The target is a DUF306 domain-containing protein from Chitinophaga.

Target sequence: MKRMFVMGCLLAAVSTWTACSHSKSATGATSNATSENPSLLYDKDWRLVSMQGELVDTAGMHRIPAIRFGKSDHRVSGNGGCNGMGGTFTVTGDKLHFSPLISTKMACPNLDVENKYFKLLDQATRFEVSEGRLELFNDSGSILLFANP

Starting minibinder: GPSAPIFIIDLDPEKFSEDLKEFLDYLKNNASPEERKKYYEIFEDMYKDYEKDGPPPYGEIMKKILERFKRFLEQ

Computed backbone of the complex, before any changes:
Amino acid sequence: MKRMFVMGCLLAAVSTWTACSHSKSATGATSNATSENPSLLYDKDWRLVSMQGELVDTAGMHRIPAIRFGKSDHRVSGNGGCNGMGGTFTVTGDKLHFSPLISTKMACPNLDVENKYFKLLDQATRFEVSEGRLELFNDSGSILLFANP
Amino acid sequence: GPSAPIFIIDLDPEKFSEDLKEFLDYLKNNASPEERKKYYEIFEDMYKDYEKDGPPPYGEIMKKILERFKRFLEQ
């Protein structure tokens, strides 16, 4: 039997408990982190924060892995900490497709972060953006989180 | 995977030519002339960044790559 409640509190259970719902959490219906304004994607230097939920240790790196999406030229550019990277991209709604990404490979002391970053970038198919935050996804879920102060 | 591939051009004197050929063949089959020119410019920008911070032997290889890429654009 369906019941609709105007207010979240149930006073049904005798003397045992009052469920206050409210619902504030109702605000929690916002977990759908669709982009506030997709234009926030463009022309910003997005710095890598985490890969697959694990914070990236950038101590000792020459530069922080990063990505930038050019609105007018549809060029993507950035770096993996050592090597630069670039390419072209298309966006349709929340879908993101890189045409090929290209990078060089020079000798560097440690490429583990860069190699993982480039591998995950290659898998990206969707994005969500809000002020100061960019998240990329593959078909399995969140893969990359970036910040822009 | 099925996403657009990432192409890595190893700046090793014995490997870069084949890696570049593979990328240029991809562009020939999958990119418009305008997109090909964009990739040349993208590679120029990476070269400028590398030239600022990279060790000397890579500059010569990068110039060879850019010259070969430029000839590709003229096809």

Every structure and every verdict on binding here comes from computation rather than experiment.

## Positions 7 and 58

What does F7L/Y58G do to the binder's affinity? Predicted affinity falls sharply. L7 keeps the backbone hydrogen bonds to target L101 and S103 but loses the ring's contact with P100. In the third helix, glycine gives up Y58's packing against target M106 and its hydrogen bond to the A107 backbone. Either loss could be responsible.

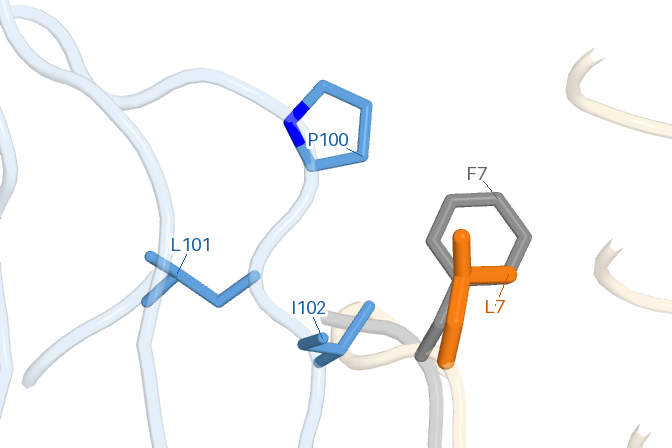
F7L beside target P100, L101 and I102, with the old side chain gray, the new one orange and the target blue. The close-ups each come from a single predicted structure, whose polar contacts are dashed; a bond that most other predictions lack is treated as absent in the text.

## Positions 10 and 49

Is binding lower or higher after D10Q/D49W? Lower, the prediction says. Q10 only grazes target K105, as D10 does, while W49 spreads over target R63, C82, N83 and G84. Those added contacts do not explain the decline, but removing two acids near basic target residues might.

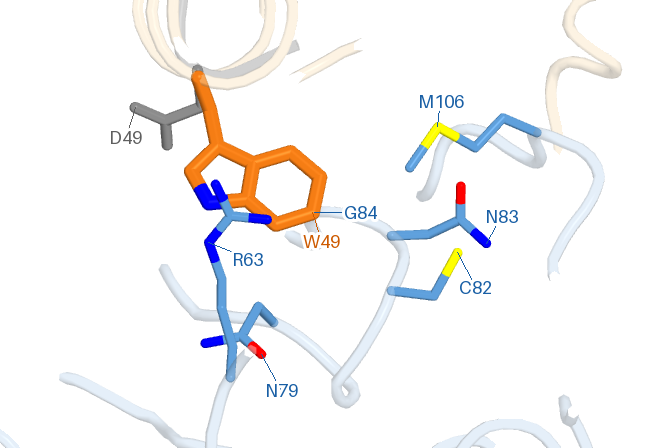
D49W with target R63, C82, N83 and G84.

## Positions 6 and 23

How would you describe the impact of I6V/F23V? Negligible, by prediction. V6 loses touch with target L101 and F118 and rests against D122, while V23 still reaches target I102. Neither position seems to need its full bulk.

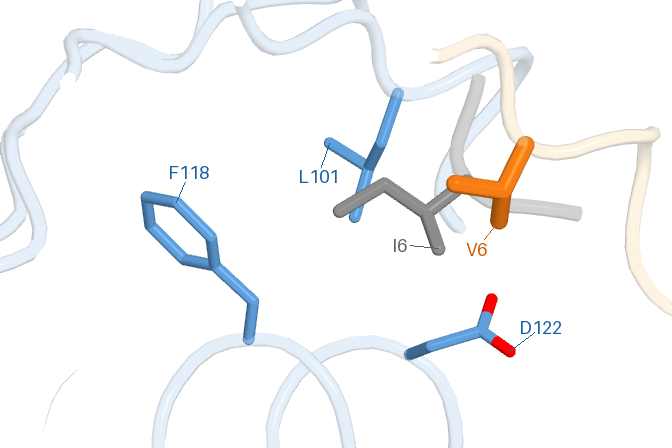
I6V with target L101, F118 and D122.

## Positions 38 and 50

What effect does K38R/Y50L have? None is discernible in the computed affinity. In the second helix, R38 trades contacts with target D73 and T88 for one with R75. L50 lies against target M106, as the tyrosine does. The starting design remains the baseline.

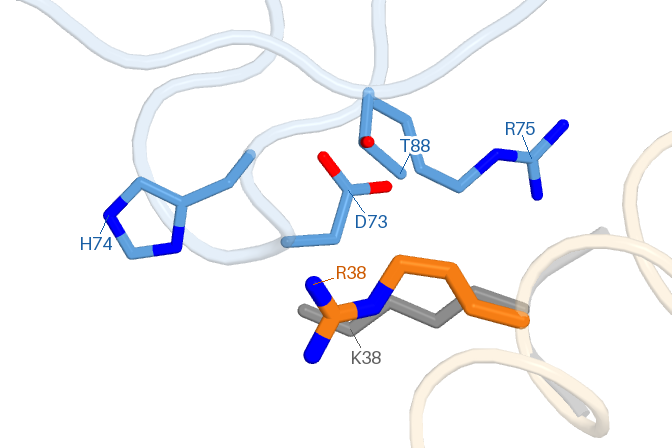
K38R among target D73, R75 and T88.

## Positions 42 and 46

Does I42V/M46F lower or raise binding? It raises predicted binding, and this mutant becomes the baseline. V42 keeps target G86 but lets go of G87. Where M46 touches target M85 and I102, F46 also covers G84, S103 and T104. A flat ring plausibly suits a strand surface left open by glycines, though the two replacements are not tested apart. Binder D49 also gains a salt bridge to target R63, and binder Y50 a hydrogen bond to the G84 backbone.

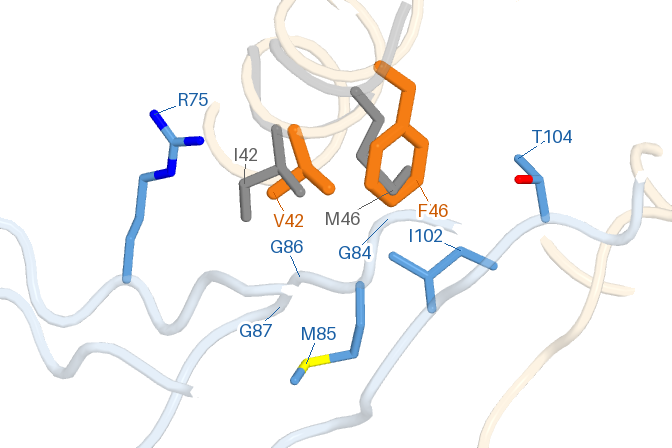
I42V/M46F against target G84, M85, G86, I102 and T104.

## Positions 45 and 46

How would you rate D45W/F46Y? Strongly negative, in the model. W45 touches target S77 but forfeits the salt bridge to R75. Y46 hydrogen-bonds to the backbone of target G84 and M85 while losing I102 and S103. The new polar bonds apparently cannot repay the lost charge pair and nonpolar contact.

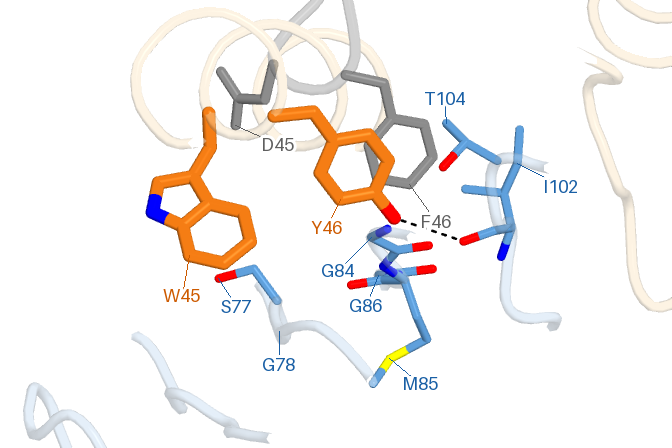
D45W/F46Y near target S77, G84, M85 and T104.

## Positions 11 and 50

What happens to affinity with L11Y/Y50R? It is predicted to decrease. Y11, in a loop, keeps its backbone bond to target K105 and shifts its side chain toward M106. R50 loses the bond to target G84 and brings a positive charge near R63, whose salt bridge with binder D49 disappears. Repulsion is a reasonable suspect.

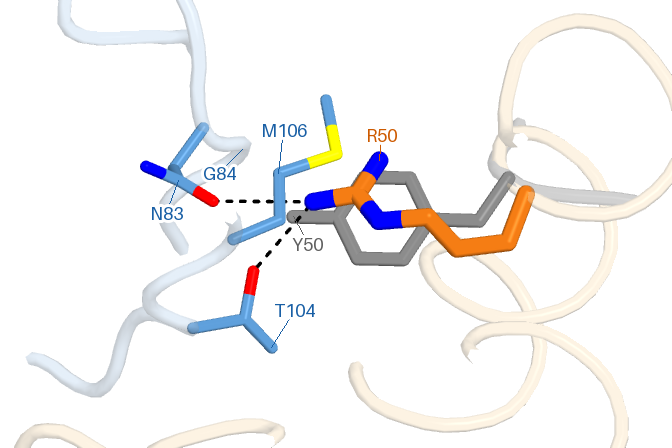
Y50R with target G84, T104 and M106.

## Positions 2 and 49

Is binding weaker or stronger after P2N/D49E? Neither; the prediction is essentially the same. N2, at the binder's tip, merely brushes target T125, where proline has no steady contact. E49 preserves the salt bridge to target R63, so either acid seems to serve.

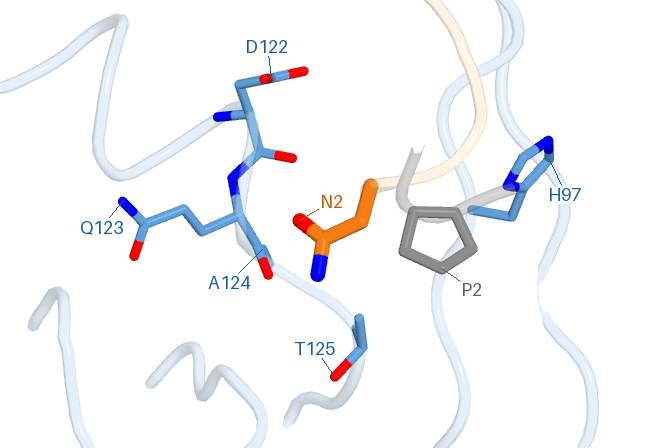
P2N near target D122 and T125.

## Positions 8 and 58

How much does I8Q/Y58W matter? Very little to predicted binding. Q8 stays against target K105 and adds a hydrogen bond to S103. W58 loses the bond to target A107 but still covers M106 and reaches C82 and C108. Gains and losses may cancel, and the baseline stands.

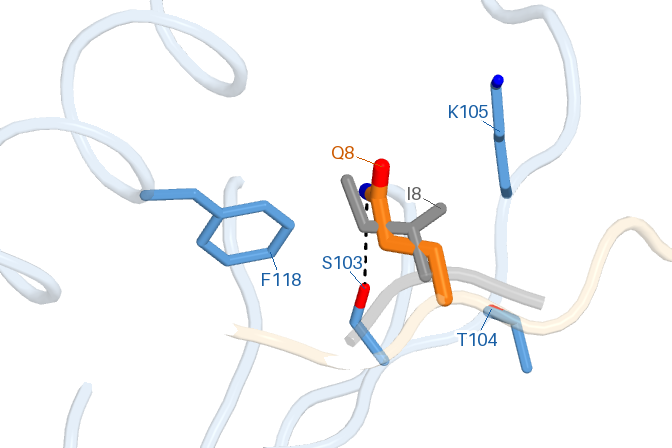
I8Q beside target S103 and K105.

## Positions 10 and 39

How does D10P/Y39W affect affinity? Expected affinity collapses, and the binder cannot be placed reliably. In the baseline, D10 forms a salt bridge with target K105, and Y39 nestles among target G87, T88, P100 and I102, making several hydrogen bonds. Proline may distort the binder's strand and tryptophan may not fit, but without a trustworthy structure these are guesses.

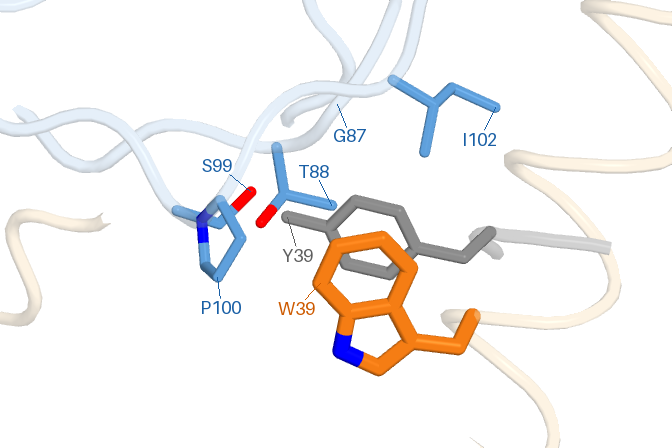
Y39W with target G87, T88, S99, P100 and I102.

## Positions 23 and 62

Is binding lower or higher with F23Q/M62E? Far lower in the prediction, again with no dependable placement. Baseline F23, in the first helix, leans on target I102, while M62 only skims T104. Two nonpolar side chains turn polar, which could upset the binder's own core as well as the interface.

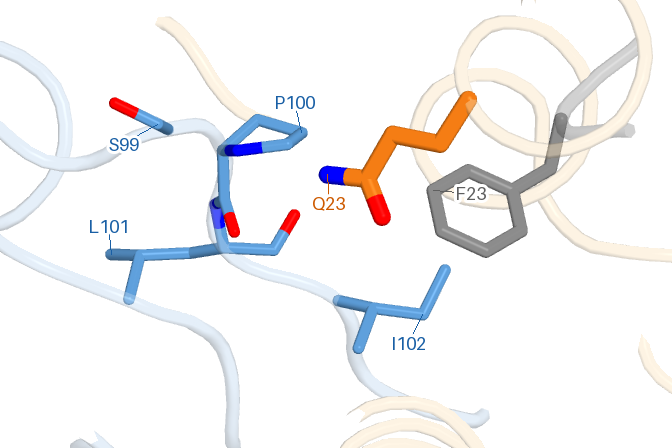
F23Q, laid onto the baseline's pose, near target P100 and I102.

## Positions 9 and 46

How would you describe the impact of I9T/F46M? Very negative, as modelled, and the binder shifts. T9 loses I9's contact with target I102 and its backbone bonds to S103 and K105. M46 no longer covers target G84 and M85. Binder residues 6 and 7 lose packing too, suggesting that the whole strand loosens.

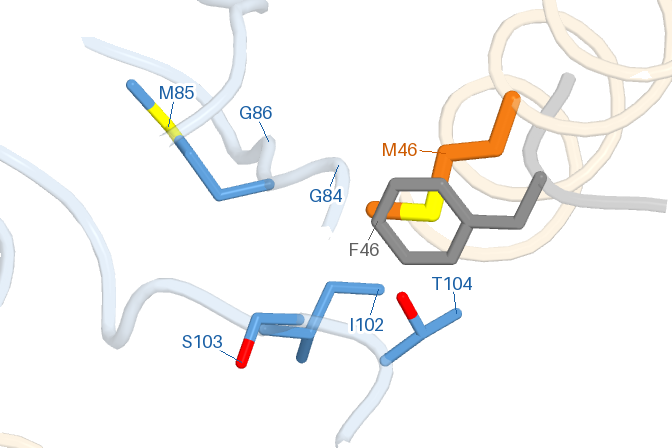
F46M with target G84, M85, I102 and T104.

## Positions 9 and 45

What is the effect of I9A/D45E? Computed affinity drops steeply. E45 retains the salt bridge to target R75, but A9 loses I102 and both backbone bonds, much as T9 does. That points to I9 as an anchor whose nonpolar bulk holds the strand in place.

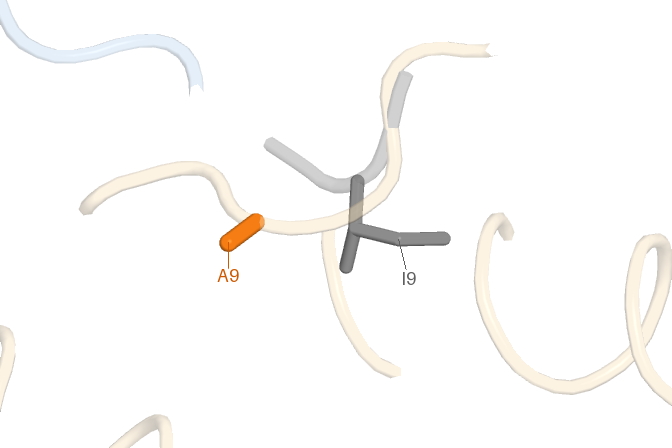
I9A, with the old binder laid onto the new pose and no target residue close enough to draw.

## Positions 5 and 6

Does binding go down or up with P5S/I6Q? Up, by prediction, making this mutant the new baseline. At the strand's entrance, P5 makes only glancing contact, whereas S5 hydrogen-bonds to the backbone of target L101 and to D122. Q6 exchanges packing against target L101 and F118 for a hydrogen bond to the F118 backbone and contact with D122. Polar groups seem to suit the edge of this target helix.

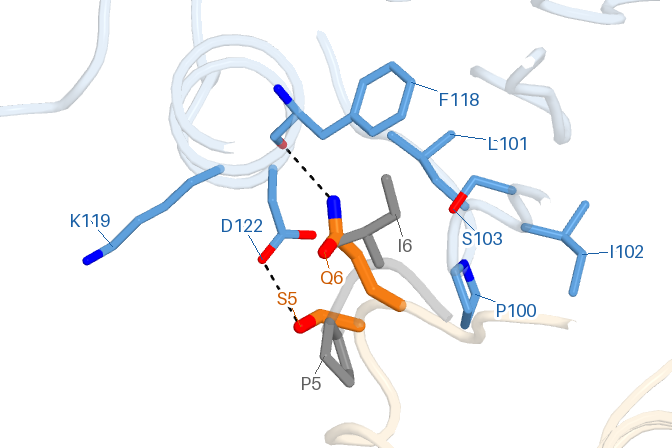
P5S/I6Q with target L101, F118 and D122.

## Positions 5 and 8

How would you judge S5G/I8V? Its predicted impact is negligible. G5 loses the bond to target D122 but keeps the backbone bond to L101, so the serine hydroxyl looks dispensable. V8, like I8, only skirts target I102 through K105. The baseline keeps S5 and I8.

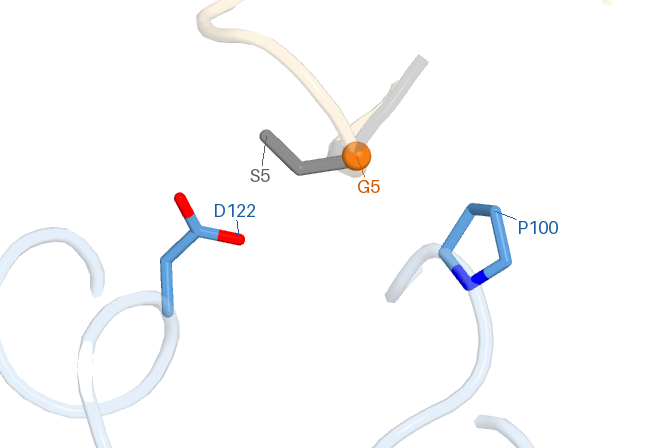
S5G near target P100 and D122.

## Positions 7 and 50

What does F7S/Y50F do to affinity? Modelled affinity decreases. S7 loses target P100 and the backbone bond to L101. F50 still lies against target T104 and M106 but, lacking a hydroxyl, bonds to neither G84 nor T104. Since the earlier mutant with L50 holds level, the lost ring at position 7 may matter more.

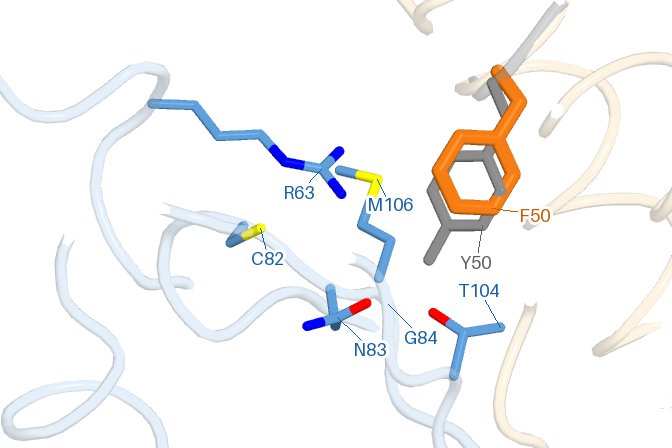
Y50F with target G84, T104 and M106.

## Positions 10 and 23

Is binding lower or higher after D10Y/F23K? Much lower, the model suggests. Y10 touches target K105 but cannot form the salt bridge. K23 makes no lasting contact, and target I102 loses both F23 and binder I9. A charge probably sits badly in this nonpolar cluster.

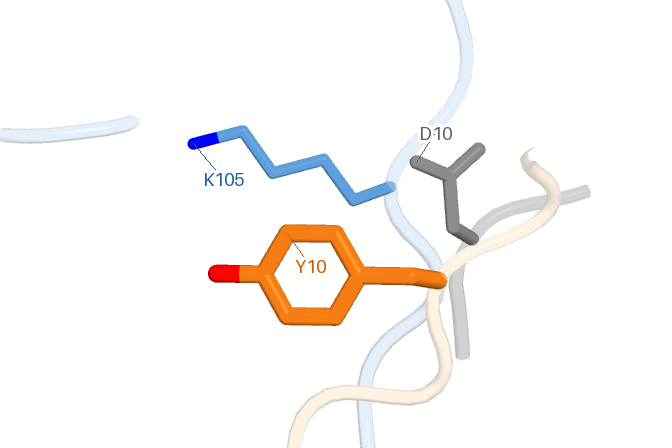
D10Y beside target K105.

## What the target wants

The best design by prediction carries P5S/I6Q/I42V/M46F: GPSASQFIIDLDPEKFSEDLKEFLDYLKNNASPEERKKYYEVFEDFYKDYEKDGPPPYGEIMKKILERFKRFLEQ

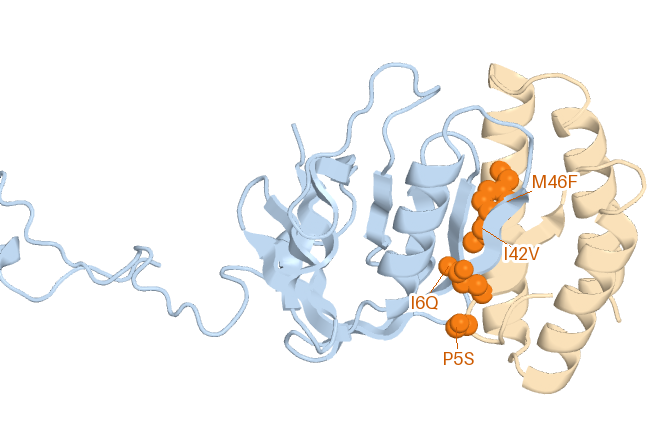
The whole final complex, with the target pale blue, the binder pale orange and changed side chains as orange spheres.

The predictions favor a binder strand that pairs with the backbone of target L101, S103 and K105, with F7 over P100 and I9 against I102. Around I102 they favor a nonpolar cluster, including F43 and a hydrophobic residue at 23, with Y39 alongside and phenylalanine at 46 stretching to target G84 and M85. Binder Y50 and Y58 cover target M106, though leucine at 50 and tryptophan at 58 appear tolerable.

At the rim, they favor acids at binder positions 10, 45 and 49, facing target K105, R75 and R63, and the S5/Q6 pair near F118 and D122. Positions 2, 8 and 38 look permissive.

They disfavor shrinking binder residues 7, 9 or 58, polar side chains at 23, proline in the strand, tryptophan at 39 and positive charge near target R63. Because every mutant pairs two replacements, each of these preferences remains an inference.